# Designing a minibinder against an EthD family reductase

The target is a bacterial EthD family reductase.

Target sequence: MVRITVLYPAGEGKKFDHDYYVRKHMALVRQRLGKYGLVRTEVDKGVAGGAPGAPAPYVTAGHLYFNALADFQKGMGEHGKEIMADVPNYTNIQPQIQISEIIG

Starting binder sequence: SVKEYKKIIASSKDGPIMRQFKPFLIAMLRFYEENNEDSEDGEEILESIVNMYVSFKELDENQ

In silico complex, binder last:
């Protein structure tokens, strides 16, 4: 099983609409990618950093779970344009993406 | 070929969207080359990666 993690870094002048992301964007993702083996999605709201008093380095993280990376690749190949075109509707943050294999 | 696609993607002029996702596309091509090139679905997977590249270029052009 693989997890695609989409991280939205905190910063001055950065905006993120959590309600839209949860209710609209991730619903679009499930609606379009569900037939490509998407297992589940999760959305995290940043609370704090790891050091005492540190702010969260990321305001939001979205997680997509797929049985295989190839399934994600096929779904994004078909629907990636529509999914990515929705990003300006909830944020001006350039996301960082990590692909992880779940080993535990 | 995967080598040709890696070169095309690496040398392309980037708007904001392609700049952020170019390393990701190259990583996906490397994963494909190592794991899926000889698979039954290999041609479809490569086409999907290429479609992502085209889509991200189009989004930059429409910004």
């Amino acid at each position: 099983m693989v997890r695609i993690t989409v991280l939205y870094p905190a910063g001055e002048g950065k905006k993120f609409d959590h309600d839209y992301y949860v209710r609209k964007h991730m619903a679009l993702v499930r609606q379009r990618l569900g037939k490509y083996g998407l297992v589940r999605t999760e959305v995290d709201k940043g609370v704090a950093g790891g050091a005492p008093g540190a702010p969260a380095p990321y305001v939001t993280a979205g997680h997509l779970y797929f049985n295989a990376l190839a399934d994600f690749q096929k779904g994004m190949g078909e629907h990636g344009k529509e999914i990515m075109a929705d990003v300006p509707n909830y944020t001006n943050i350039q996301p960082q993406i990590q692909i992880s294999e779940i080993i535990g | 070929s995967v080598k040709e696609y890696k070169k095309i993607i690496a040398s392309s002029k980037d708007g904001p969207i392609m700049r952020q996702f170019k390393p990701f596309l190259i990583a996906m091509l490397r994963f494909y080359e190592e794991n899926n090139e000889d698979s039954e679905d290999g041609e479809e997977i490569l086409e999907s990666i290429v479609n992502m590249y085209v889509s991200f270029k189009e989004l930059d052009e429409n910004q």

All structures and binding effects described here were predicted by computer, and none was measured at the bench.

## The binder's second and third helices

The first candidate, S48→I + E58→W, ranked worse than the starting design. Both swaps put larger, greasier side chains on the binder's helix 3, and the second also removed a negative charge. Neither the start nor the candidate could be placed reliably on the target, so no contact explained the drop. The start remained the incumbent, the design to beat.

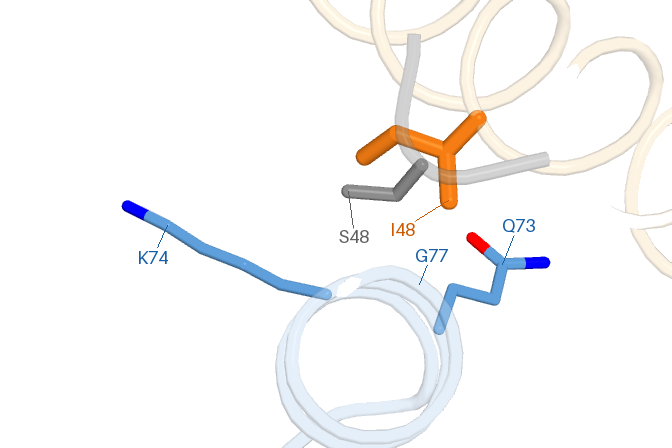
S48→I near target residues Q73, K74 and G77, with the old side chain in gray, the new one in orange and the target's residues in blue. These views use one predicted model apiece and draw its polar contacts as dashes; the discussion ignores those that don't recur across predictions.

With F31→Y + L59→M, the ranking stayed about level, and the incumbent was kept. These were conservative swaps, adding a hydroxyl to a ring on helix 2 and exchanging one hydrophobic side chain for a more flexible one late in helix 3. The binder's placement was still uncertain.

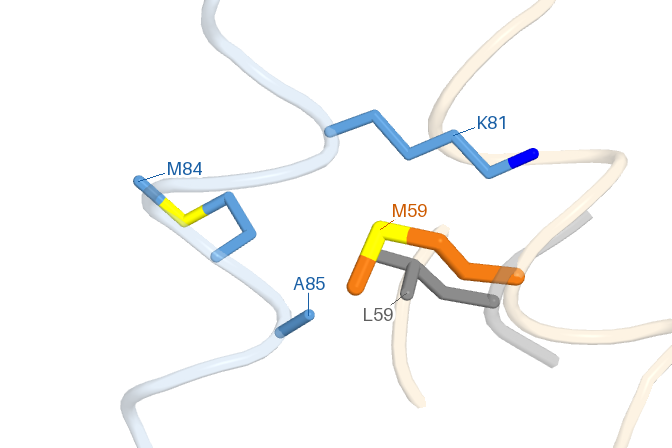
L59→M beside target residues K81, M84 and A85.

N51→T + M52→H ranked worse and was dropped. These neighbors sit midway along the binder's helix 3. Threonine branches close to the backbone, which helices tend to disfavor, and histidine is more polar and less pliable than methionine. Either could have mattered, but there were no dependable contacts to check.

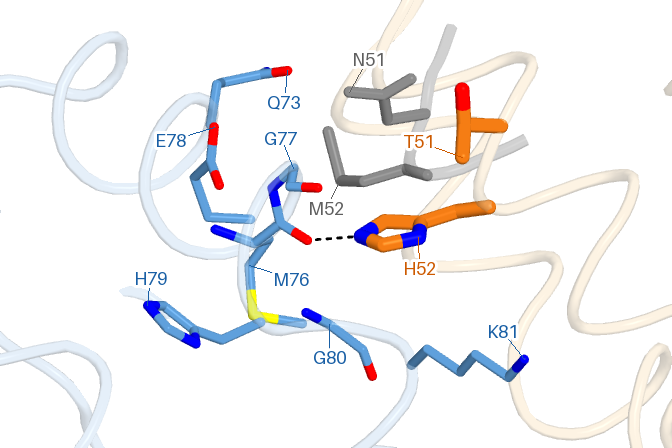
N51→T + M52→H with target residue Q73 and the stretch from M76 to K81.

F31→V + L59→V came out roughly even with the incumbent, which stayed. Both side chains shrank while remaining hydrophobic. The indifference to size said little about packing, since a binder with no settled position may have little to lose.

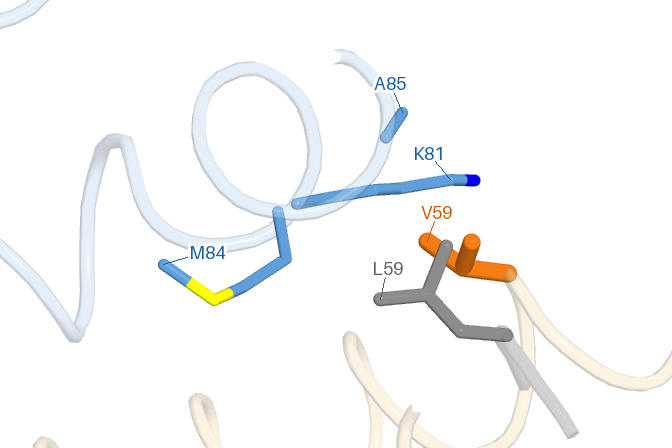
L59→V next to target residues K81, M84 and A85.

## The phenylalanines of helix 2 and positions along helix 3

The candidate F21→R + E44→Q ranked worse and was set aside. It replaced an aromatic ring early in helix 2 with a positive charge and neutralized an acid early in helix 3. Both swaps made the binder more positive, and no trustworthy arrangement with the target emerged.

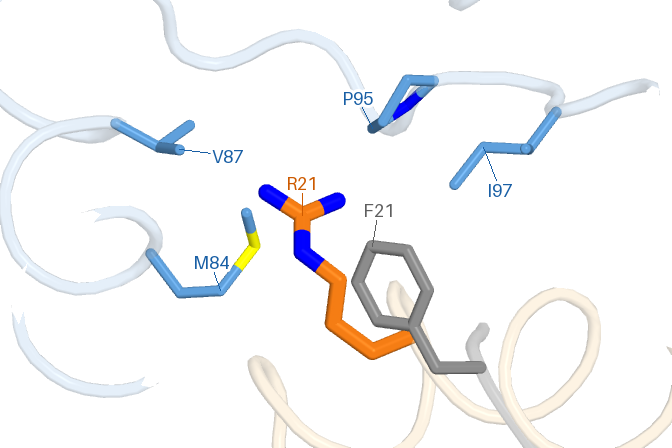
F21→R among target residues M84, V87, P95 and I97.

F24→M + E44→Q left the ranking essentially unchanged and the incumbent in place. Methionine kept position 24 on helix 2 large and hydrophobic, though the binder still had no clear docking position. Because E44→Q appeared here without a net penalty, F21→R became the likelier cause of the previous drop, although neither was tried alone.

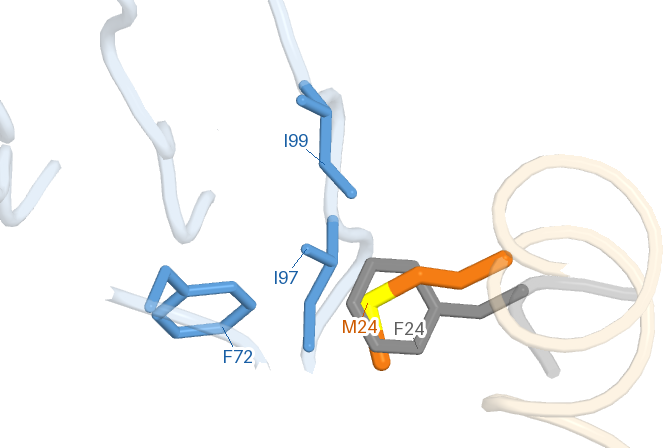
F24→M facing target residues F72, I97 and I99.

For F31→I + E58→D, the result was a near tie, and neither swap was kept. Isoleucine preserved the hydrophobic character of position 31, while aspartate held the negative charge at 58 on a shorter side chain. The modelled complex remained too uncertain to yield contacts.

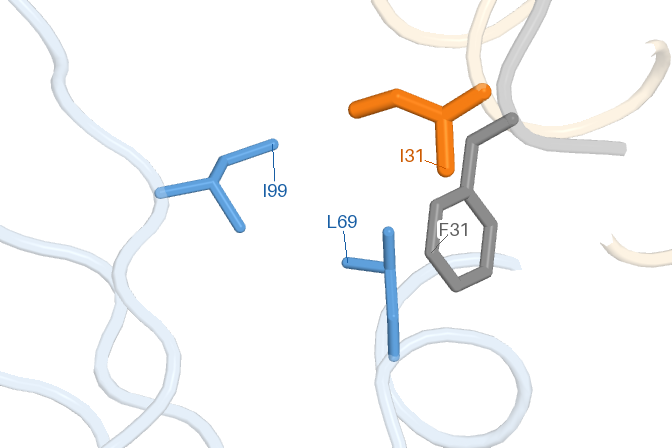
F31→I near target residues L69 and I99.

I45→T + E58→Y ranked worse, so the incumbent stood. On helix 3, a hydrophobic side chain became smaller and polar, and the acid at 58 again became aromatic. This echoed the first candidate, but with a second swap present and no reliable placement, the cause stayed open.

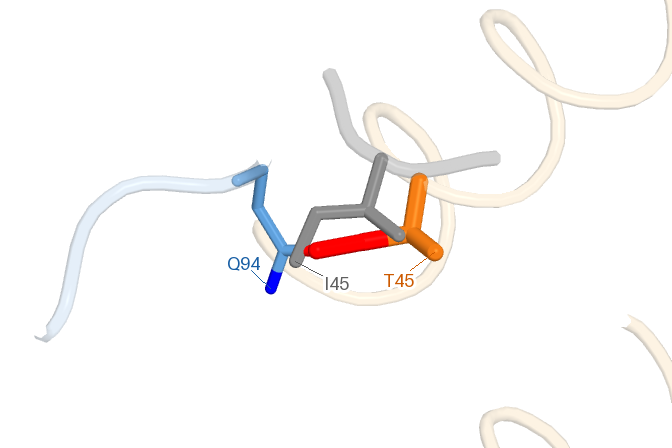
I45→T with target residue Q94, the old binder laid onto the new pose.

A worse ranking followed F24→V + S55→V, which was discarded. Valine offered less hydrophobic reach at 24 than phenylalanine or methionine, and it added bulk at 55 on helix 3. Its modest liking for helices could also have counted at either site. The predicted structure was too doubtful to separate these ideas.

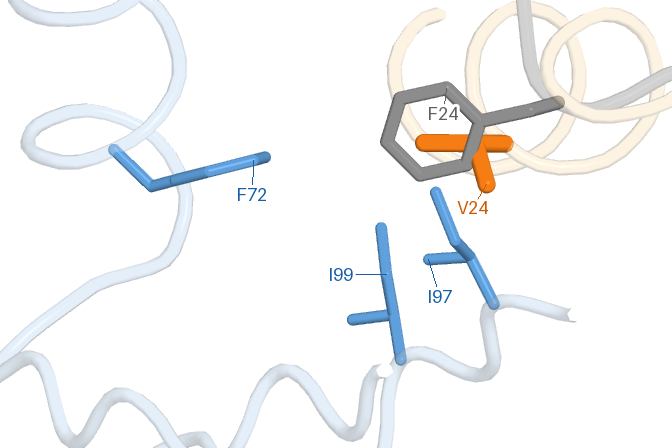
F24→V opposite target residues F72, I97 and I99.

F21→Y + E58→N also ranked worse and went no further. Again the binder found no definite position, but comparison across candidates offered a clue. Both replacements of binder F21 had added polarity and accompanied a drop. At 58, tryptophan, tyrosine and asparagine had all accompanied drops, whereas aspartate had not, suggesting that the negative charge was useful.

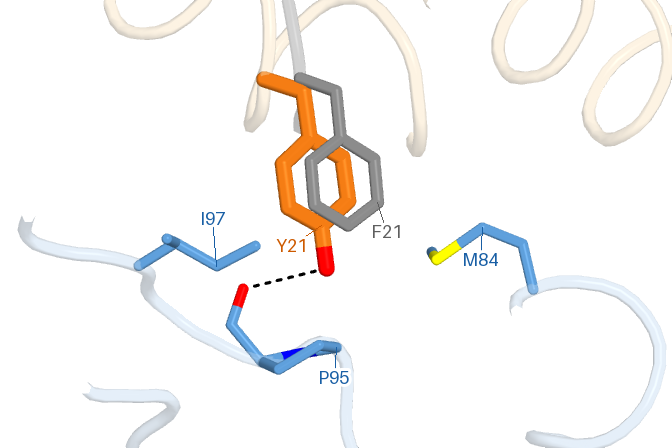
F21→Y alongside target residues M84, P95 and I97.

F31→M + F56→L made no appreciable difference to the ranking and was not adopted. It traded a ring on each of helices 2 and 3 for an aliphatic side chain, without resolving the placement. Position 31 had now taken tyrosine, valine, isoleucine and methionine with little net effect.

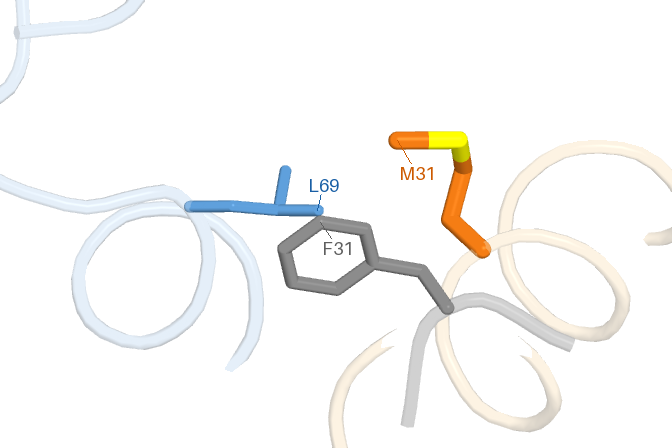
F31→M beside target residue L69.

## The front of helix 2 and the binder's C-terminus

Q20→P + N62→E ranked better and became the incumbent. Where the start had offered no credible contacts, this candidate settled into a defined position. Binder P20, early in helix 2, packed against P95 in a target loop. Binder E62, at the far end of helix 3, formed a salt bridge with target K81.

Both contacts made chemical sense. Proline provides a compact nonpolar surface and is tolerated best near the beginning of a helix, while glutamate supplies the charge that asparagine lacks for pairing with lysine. As the swaps arrived together, neither could take sole credit.

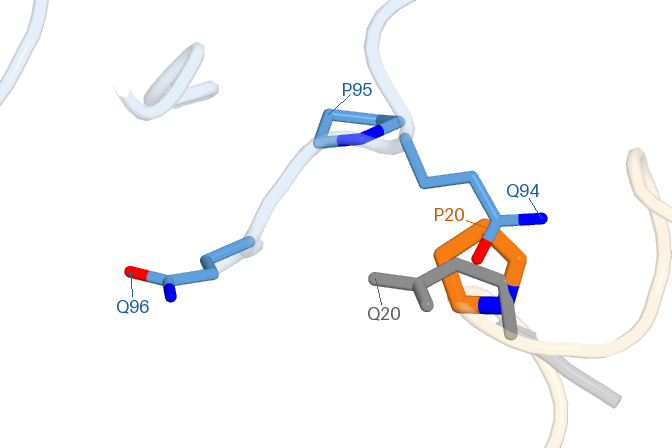
Q20→P at target residues Q94, P95 and Q96.

M28→L + E62→A ranked far worse than this new incumbent and was rejected. Binder M28, in the middle of helix 2, had rested against target Q73, and E62 had paired with target K81. After the swaps, the binder's position became uncertain again. Alanine cannot form a salt bridge, and branched leucine may have fitted less well than flexible methionine.

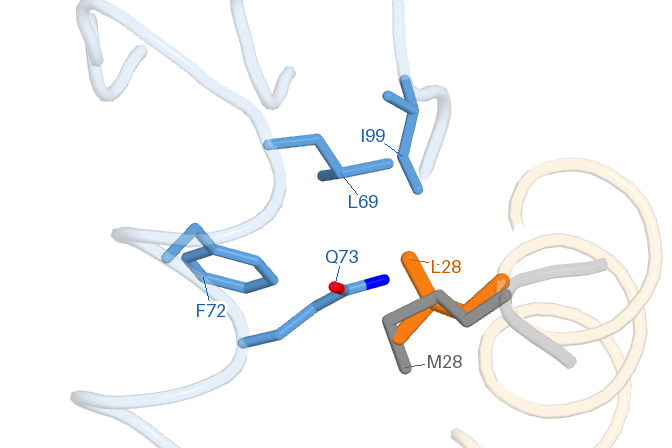
M28→L among target residues L69, F72, Q73 and I99.

The ranking was also far worse for M52→S + E62→K, and the incumbent held. Binder M52 had packed against target Q73 and M76, a surface that serine is probably too short to cover. Lysine at 62 exchanged an attraction to target K81 for a likely repulsion. The defined placement vanished, and either swap could have been responsible.

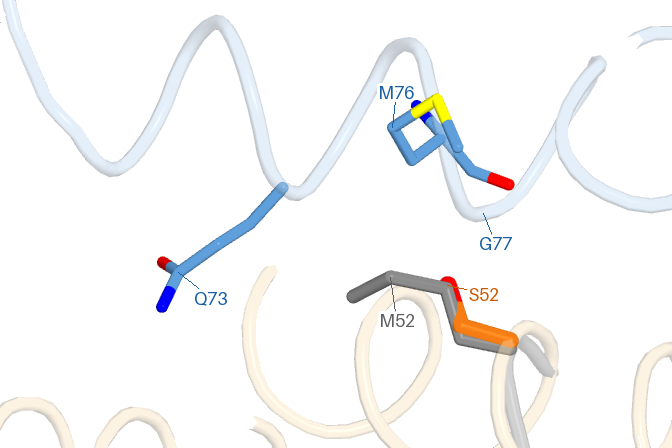
M52→S with target residues Q73, M76 and G77, the variant laid onto the earlier design's pose.

## Helix 3 and the approach to it

D41→E + E58→F ranked far worse and was not retained. Binder D41, in the loop before helix 3, had both packed against target K74 and formed a salt bridge with it. Binder E58 had been paired with target K81. The candidate had no dependable position on the target.

The swap at 41 kept its charge, though the extra length might have spoiled the geometry. The swap at 58 removed its charge altogether. That made E58→F the more natural suspect, in line with the earlier replacements at 58, without proving the point.

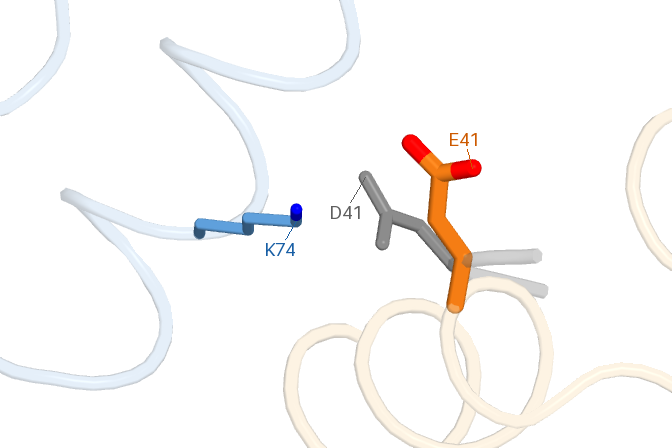
D41→E next to target residue K74.

N36→Q + S48→G ranked far better and took over as the incumbent. Binder N36, at the end of helix 2, had made no consistent contact, whereas the longer Q36 hydrogen-bonded to target Q73. On helix 3, binder S48 had only grazed target Q73, K74 and G77, and G48 still brushed Q73 and G77. Nearby, binder I45 gained packing against target Q73.

Glycine usually destabilizes a helix, but where two helices approach closely, its lack of a side chain can let them nestle together. That would fit the new I45 contact and the earlier drop with bulky isoleucine at 48. It remained an inference, since the new hydrogen bond could also account for the gain.

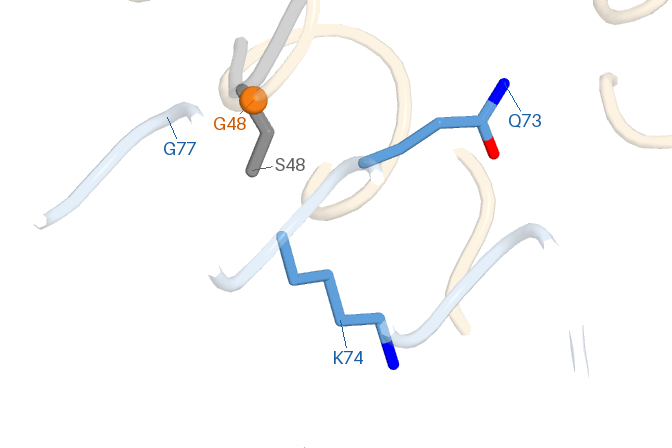
S48→G facing target residues Q73, K74 and G77.

## The binder's N-terminal region and helix 2

K13→P + E34→K ranked better, and both swaps passed into the incumbent. Neither position had a lasting contact with the target before or after. Position 13 lies in the loop following helix 1, and 34 lies late in helix 2. Elsewhere, binder P20 gained packing against target Q94.

Proline may have stiffened the loop leading toward P20, and lysine may have relieved repulsion in an acidic stretch of the binder. The contacts alone did not explain the improvement.

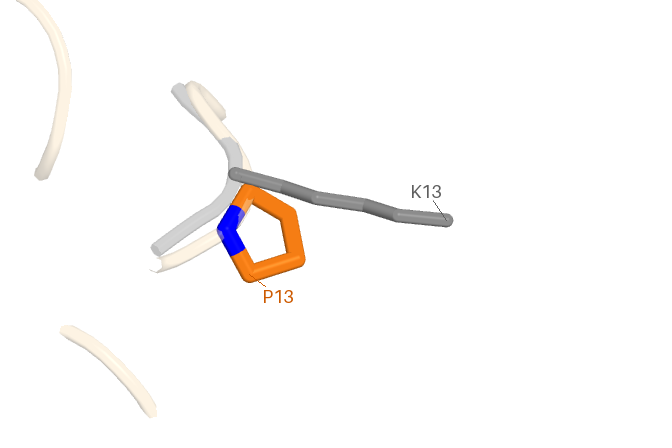
K13→P, with no target residue close enough to be drawn.

A10→E + F31→Y ranked about the same, leaving the incumbent unchanged. Position 10, on helix 1, made no regular target contact as either residue. Binder Y31 packed against target L69 just as F31 had, so the added hydroxyl appeared tolerable. Binder P20 lost its packing against target P95, with no evident cost overall.

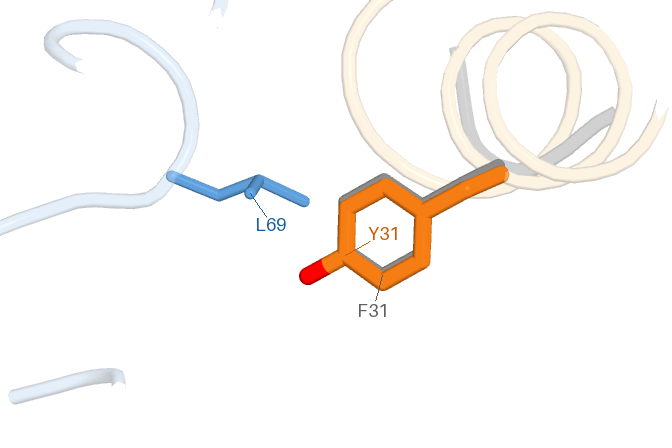
F31→Y against target residue L69.

## The whole interface

The best design overall carried K13→P + Q20→P + E34→K + N36→Q + S48→G + N62→E. It ranked far better than the start, and its interface was predicted with confidence.

Final binder sequence: SVKEYKKIIASSPDGPIMRPFKPFLIAMLRFYEKNQEDSEDGEEILEGIVNMYVSFKELDEEQ

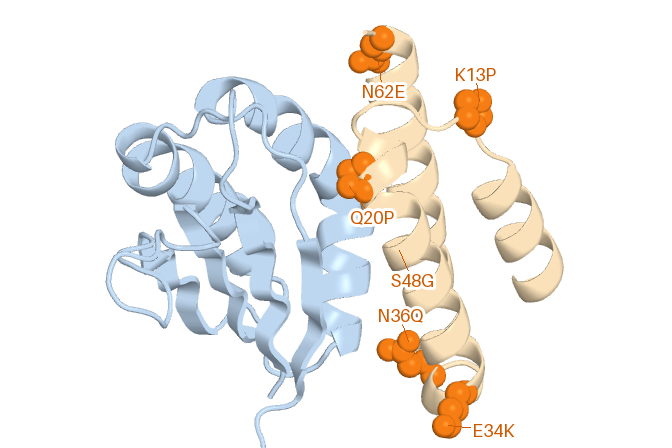
The final complex, with the target in pale blue, the binder in pale orange and the side chains that differ from the start as orange spheres.

The predictions favor a binder that lays hydrophobic side chains across the target's helical surface and adjoining strand. On binder helix 2, F21 packed against target M84, P95 and I97, F24 against F72, I97 and I99, and M28 against L69, Q73 and I99. Binder P20 covered the target loop at Q94 and P95. Binder F31 met target L69 and seemed undemanding, although most of its replacements were tried before the binder had a defined position.

On binder helix 3, the modelled packing ran from I45 on target A70 and Q73, through I49 on Q73 and M52 on M76, to F56 on M84 and L59 on K81, M84 and A85. The smaller, polar binder residues N51 and S55 rested against target G77 and K81, respectively. The predictions appear to favor minimal bulk at binder position 48 and a polar side chain at 36 long enough to reach target Q73.

They also favor acids opposite the target's lysines, with binder D41 and E44 pairing with K74, and binder E58 and E62 with K81. Every candidate that removed the negative charge at 58 or 62 ranked worse, while the evidence at 44 was mixed. Other changes the predictions discourage are added polarity at 21 or 52, a smaller polar residue at 45, valine at 24 or 55, leucine at 28 and a bulky side chain at 48. Each was tried alongside another swap, so these preferences are inferred from paired changes, and any gain in affinity remains a prediction.